# Mutating a minibinder against a START-like domain-containing protein

The target is a START-like domain-containing protein from Bacteroidota.

Target sequence: MNKTKLELEYIINTSPIILFNCLTTASGLSEWFCDDVNLKDDKFTFFWDGSEETAVLKSIRKGESVKFKWEEDEDENTFFEMTIRIDDLTKEVALIVTDFFEGEDEEEELRLLWDNNIHKLKQAIGG

Starting binder sequence: SERLKEVARKAKFMFRVASAPERASGDPREKRAMKIIKRLLKAVFRAVKRGDLRAEIDEAKRLAGSPDPRIRRWAAVILRILQ

Here is the predicted structure of the unmutated complex.
Amino acid sequence: MNKTKLELEYIINTSPIILFNCLTTASGLSEWFCDDVNLKDDKFTFFWDGSEETAVLKSIRKGESVKFKWEEDEDENTFFEMTIRIDDLTKEVALIVTDFFEGEDEEEELRLLWDNNIHKLKQAIGG
Amino acid sequence: SERLKEVARKAKFMFRVASAPERASGDPREKRAMKIIKRLLKAVFRAVKRGDLRAEIDEAKRLAGSPDPRIRRWAAVILRILQ
Repeated sequence: MNKTKLELEYIINTSPIILFNCLTTASGLSEWFCDDVNLKDDKFTFFWDGSEETAVLKSIRKGESVKFKWEEDEDENTFFEMTIRIDDLTKEVALIVTDFFEGEDEEEELRLLWDNNIHKLKQAIGG
Repeated sequence: SERLKEVARKAKFMFRVASAPERASGDPREKRAMKIIKRLLKAVFRAVKRGDLRAEIDEAKRLAGSPDPRIRRWAAVILRILQ
């Protein structure tokens, strides 16, 4: 029950359309987030080196955001979410990642995980 | 049980961290260390289903004494999860 929200912001040099597809499709996610994705109904099964973990798609706002809930996460209030923001003036594209961690030891590892994920995303899209 | 569910959640999280592409920076020592750590975590996944963590606790203790500091650090964290 002692879960803490982590909110991270990354600047992504790409079109919002390209970014959204990378966040929301099996083929897109498999280029950066994990090794492979199996999609069935609202369930995304992600694979890392033969290990799998399934998330349920909780919501999607076209062109804007996607929210997932790990199937094994029994805390009703936690999720992970990726939201695209575009600066009105500069048109800079930002990706806002929201995730949750438990305990003092998990925060640094969760930050490193997302930093690595987003680095891989930038490599995949050329930005 | 609630204890075993928590162990599984934390072990799955650690597996994702160990699998992050940036950790495979080409350093063969880091790659070897992560391979050993992921093997332990897969054993933990099986042990949670079995309902008995004793062998995995023993293995984590052995790895916490490894001469490799990368293995020692990860094994210590895993041991805290298991106990």

All structures and outcomes here are computed, with each variant judged by its predicted interface and nothing measured in the laboratory.

## 1. Val17Leu

Val17Leu, in binder helix 1, scores below the starting design and is dropped. Valine rests against the target's Glu109, whereas the leucine variant cannot be placed reliably. The longer side chain may fit poorly, but there are no dependable contacts to confirm this.

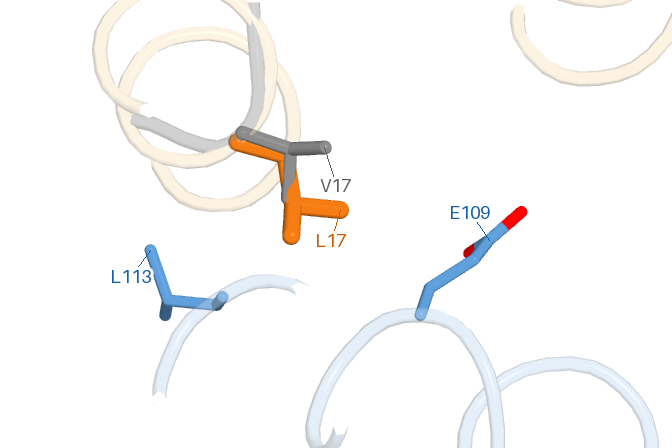
Val17Leu with target Glu109 and Leu113, showing the old side chain in gray, the new one in orange and target residues in blue. Dashes in these pictures mark polar contacts in a single prediction; the text goes by what most predictions agree on, which may be fewer bonds.

## 2. Lys5His

Lys5His, in helix 1, is predicted to be tolerated, scoring about level with the start. Lysine's salt bridge to target Glu74 gives way to histidine packing against target Glu72 and hydrogen bonding to its backbone. The trade appears even, and Lys5 stays.

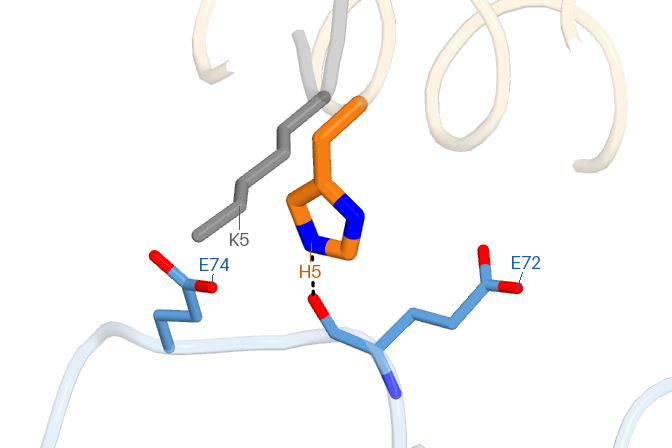
Lys5His beside target Glu72 and Glu74.

## 3. Phe45Pro

Predicted affinity holds roughly steady with Phe45Pro in helix 2, which is not adopted. Phenylalanine only grazes target Ser51, and proline makes no lasting contact. Elsewhere, binder Glu2, Glu6 and Arg9 gain contacts while binder Ser19 leaves target Trp48, changes that may offset one another.

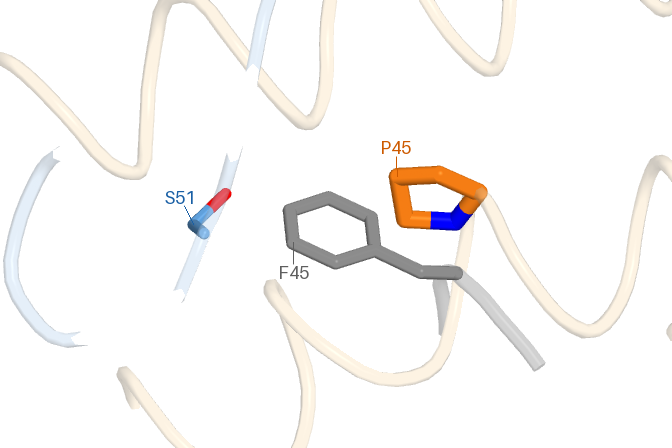
Phe45Pro near target Ser51.

## 4. Glu6Arg

Glu6Arg, in helix 1, is predicted to boost binding and gives the best design so far. Glutamate sits close to the target's Glu102, pairing two negative charges. Arginine finds no consistent partner, so relief of that repulsion is the likely benefit. Binder Lys10 also gains a salt bridge to target Glu106, and binder Met14 settles against target Glu109.

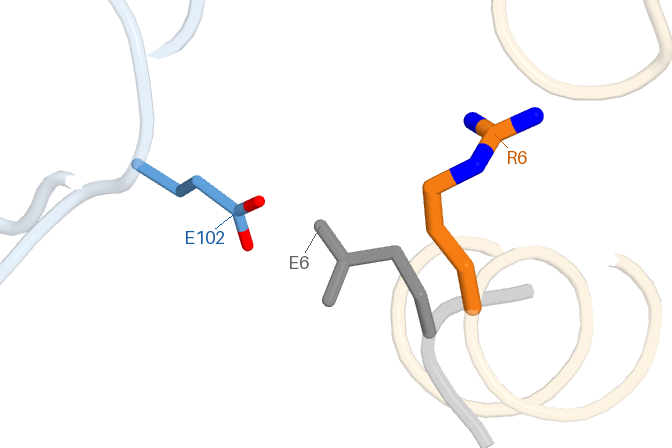
Glu6Arg with target Glu102.

## 5. Met14Ile

Added to the Glu6Arg design, Met14Ile in helix 1 has a negative predicted effect and is discarded. Methionine lies against target Glu109, which the shorter, branched isoleucine hardly reaches. A new salt bridge from binder Lys12 to target Glu72 apparently fails to compensate.

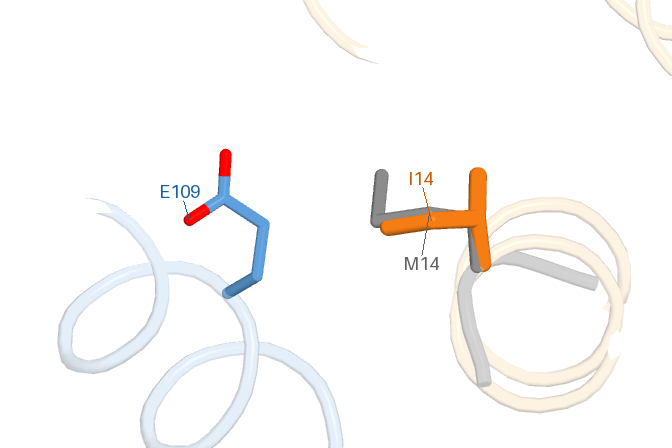
Met14Ile next to target Glu109.

## 6. Arg23Phe

Arg23Phe, in helix 1, scores below the best design so far, so Arg23 remains. Arginine has no stable target contact at this stage, while phenylalanine meets target Leu112 and binder Arg16 gains packing with target Leu113. These added contacts do not explain the decline.

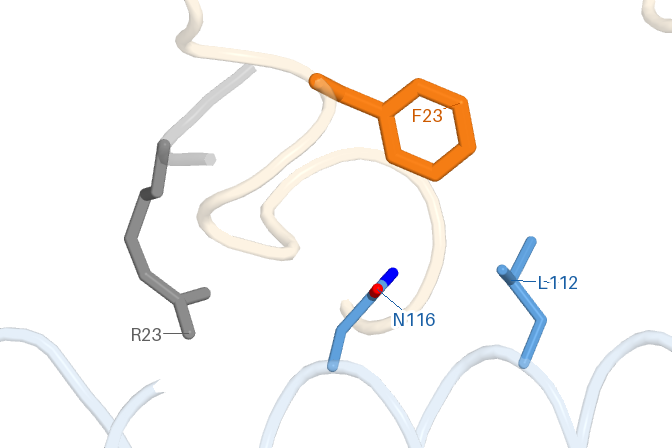
Arg23Phe with target Leu112 and Asn116, the old binder overlaid on the new pose.

## 7. Phe15Tyr

Predicted affinity falls sharply with Phe15Tyr in helix 1, and the mutation is rejected. Phenylalanine nestles against target Trp48, Asp49 and Ser51. Tyrosine keeps the Trp48 and Ser51 contacts but exchanges packing with Asp49 for a hydrogen bond to its backbone. Fitting a hydroxyl here, partly stripped of water, may cost more than the bond returns.

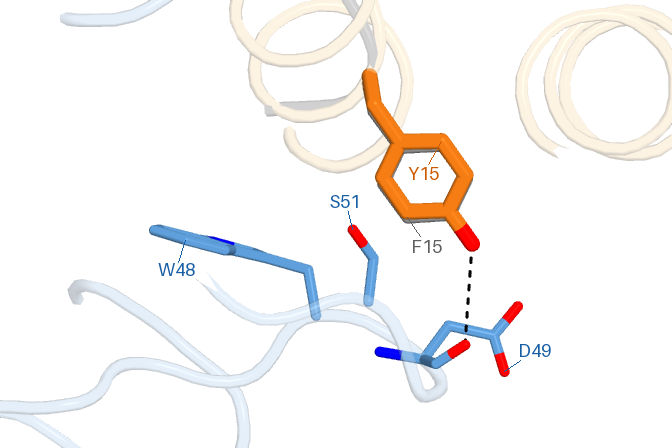
Phe15Tyr among target Trp48, Asp49 and Ser51.

## 8. Lys10Val

Lys10Val, in helix 1, is predicted to be highly damaging and is not kept. Lysine forms salt bridges with target Glu102 and Glu106, while valine merely brushes Glu106. Binder Met14 also loses its contact with target Glu109. This acidic patch seems to call for a long, positively charged side chain.

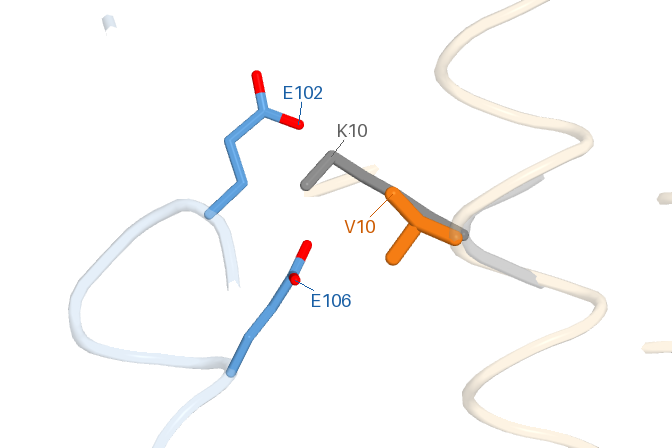
Lys10Val with target Glu102 and Glu106.

## 9. Lys12Glu

Lys12Glu, in helix 1, scores far below the best design so far and is set aside. Lysine hydrogen bonds to the target's Ser51 and Glu52 backbone and lies along its Glu53. The glutamate variant yields no trustworthy arrangement of the complex, so repulsion from these acidic neighbours is plausible but unconfirmed.

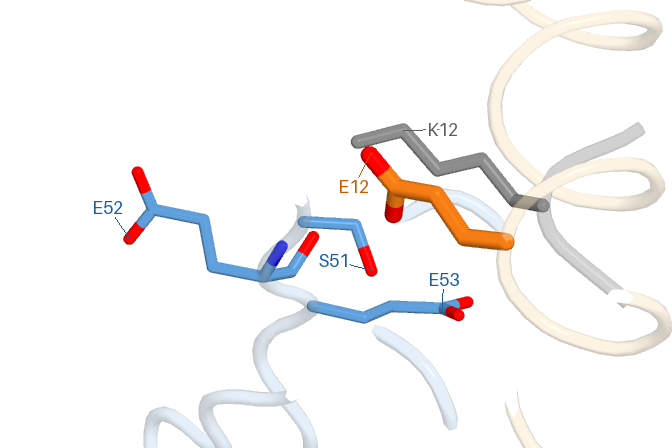
Lys12Glu near target Ser51, Glu52 and Glu53.

## 10. Ala20Gln

Ala20Gln, in helix 1, is predicted to diminish binding, so alanine stays. Alanine contacts target Asn116, whereas glutamine leans on target Leu113, and binder Met14 parts from target Glu109. The larger residue may disturb how the helix sits.

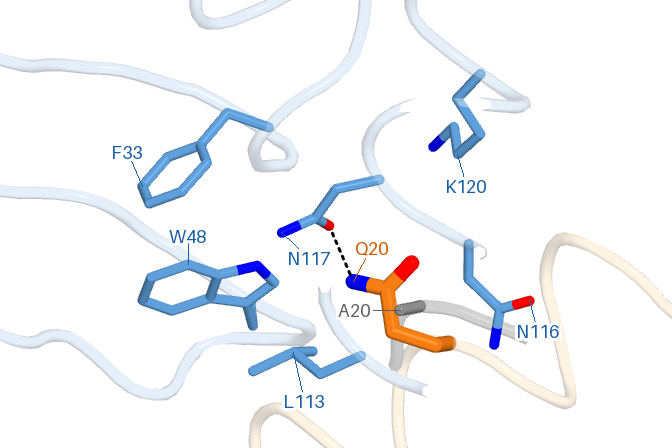
Ala20Gln amid target residues including Trp48, Leu113 and Asn116.

## 11. Lys38His

The predicted effect of Lys38His, in helix 2, is strongly negative, and Lys38 is retained. Lysine packs against target Asp49 and forms a salt bridge with it. Histidine, shorter and mostly uncharged, does neither. Binder Lys42 also loses its hydrogen bond to the Asp49 backbone, and binder Ser19 leaves target Trp48. Contacts gained elsewhere apparently cannot replace this anchor.

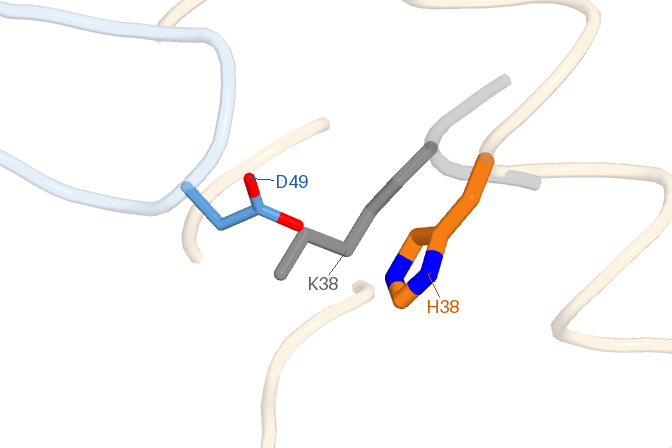
Lys38His beside target Asp49.

## 12. Ala76Pro

Ala76Pro, in helix 4, is predicted to be advantageous and joins Glu6Arg in the best design so far. Neither alanine nor proline holds a contact with the target, but nearby binder Trp74 now lies against target Glu109 and Leu112. The benefit is probably indirect: proline restricts the backbone and may reshape the helix enough to present the tryptophan.

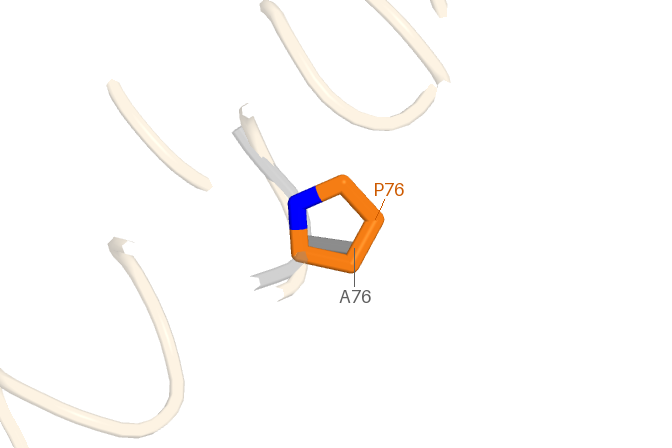
Ala76Pro, with no target residue close enough to be drawn.

## 13. Ala20Leu

With Ala20Leu in helix 1, predicted affinity falls steeply, and the variant is discarded. Alanine touches only target Asn116, while leucine also reaches target Leu112 and Leu113. However, the binder shifts, and its Met14, Arg16 and Ser19 lose their packing with target Glu109, Trp70 and Trp48, respectively. As with glutamine, extra bulk here seems to cost contacts along the helix.

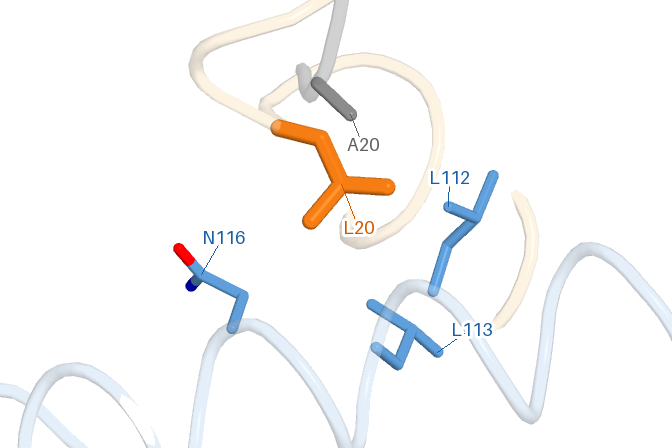
Ala20Leu with target Leu112, Leu113 and Asn116, the old binder overlaid on the new pose.

## 14. Lys42Phe

Lys42Phe, in helix 2, is predicted to be damaging and is left out. Lysine offers target Asp49 both a salt bridge and a hydrogen bond to its backbone. Phenylalanine's ring can supply neither and only skims target Gly50, which probably accounts for the decline.

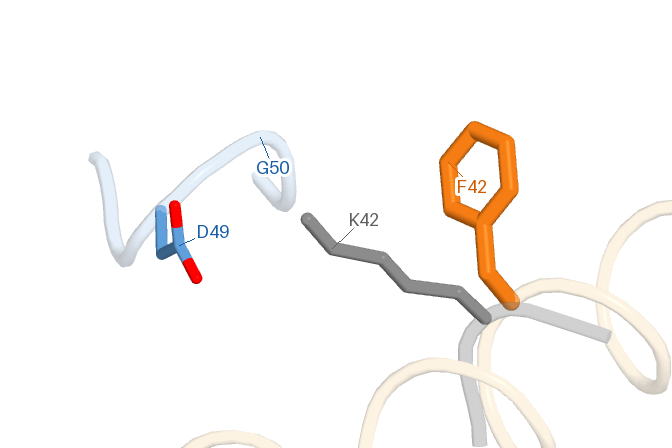
Lys42Phe near target Asp49 and Gly50.

## 15. Pro21Ile

Predicted affinity rises greatly with Pro21Ile in helix 1, which is carried forward with Glu6Arg and Ala76Pro. Proline rests against target Asn116, while isoleucine makes only glancing contact. Binder Ala20 also leaves Asn116, but binder Ala24 now meets target Asn116 and His119, and binder Arg16 gains packing with target Glu53. Proline lacks the backbone hydrogen that helices use for bonding, so replacing it may let this stretch lie better along the target.

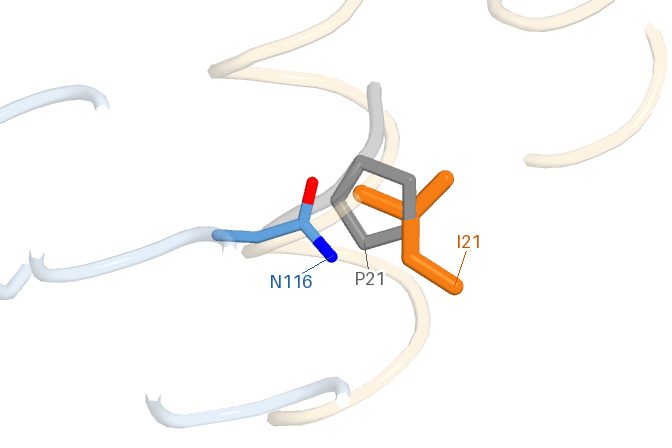
Pro21Ile beside target Asn116.

## 16. Ala24His

Ala24His, in helix 1, scores below the best design so far and is not adopted. Alanine fits against the target's Asn116, His119 and Lys120. Histidine adds a hydrogen bond to His119 but loses Lys120, suggesting that a compact fit is worth more here than the extra bond.

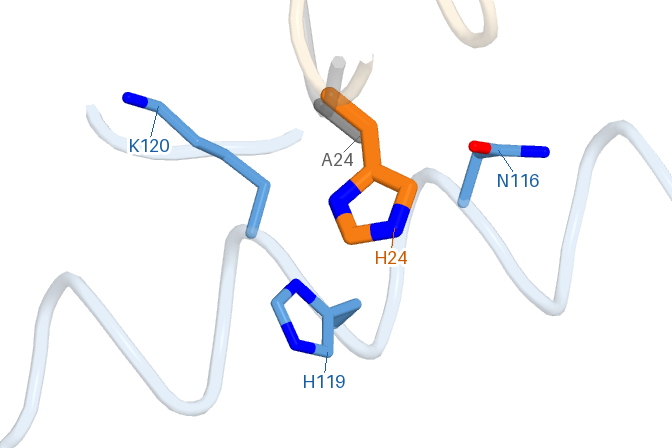
Ala24His with target Asn116, His119 and Lys120.

## What this target wants from a binder

The best design overall combines Glu6Arg, Pro21Ile and Ala76Pro. It scores far above the start, and its interface is predicted with confidence.

Final binder sequence: SERLKRVARKAKFMFRVASAIERASGDPREKRAMKIIKRLLKAVFRAVKRGDLRAEIDEAKRLAGSPDPRIRRWAPVILRILQ

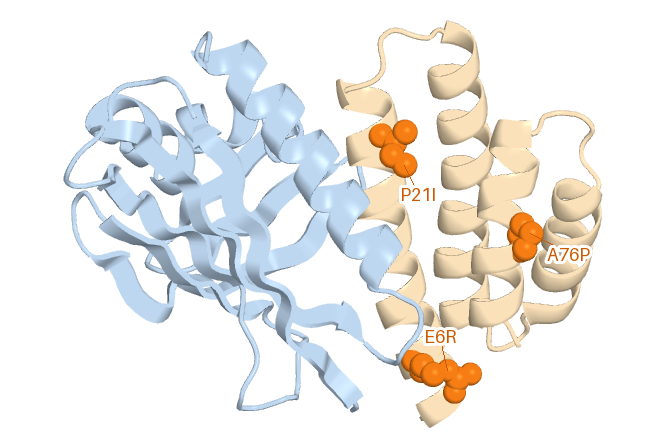
The final complex, with the target in pale blue, the binder in pale orange and the side chains from Glu6Arg, Pro21Ile and Ala76Pro as orange spheres.

The predictions favor long, positive side chains facing the target's acidic residues. Binder Lys10 pairs with target Glu102 and Glu106, Lys12 with Glu72, and Lys38 with Asp49, whose backbone also accepts a hydrogen bond from binder Lys42. The replacement tried at each of these lysines lowers predicted affinity. Binder Arg9, Arg16, Arg23 and Arg73 supply further salt bridges.

Helix 1 carries most of the packing. There the predictions prefer flexible Met14, the plain aromatic ring of Phe15, compact Val17 and small alanines at positions 20 and 24. Binder Phe13, Arg16 and Ser19, along with Trp74 in helix 4, also lie against the target, though no variant tests them.

The favored mutations make little direct contact and appear to help other residues engage. The predictions argue against negative charge at binder positions 6 and 12, proline at 21, phenylalanine at 23 and bulk at 20 or 24, even when the larger side chain adds a contact.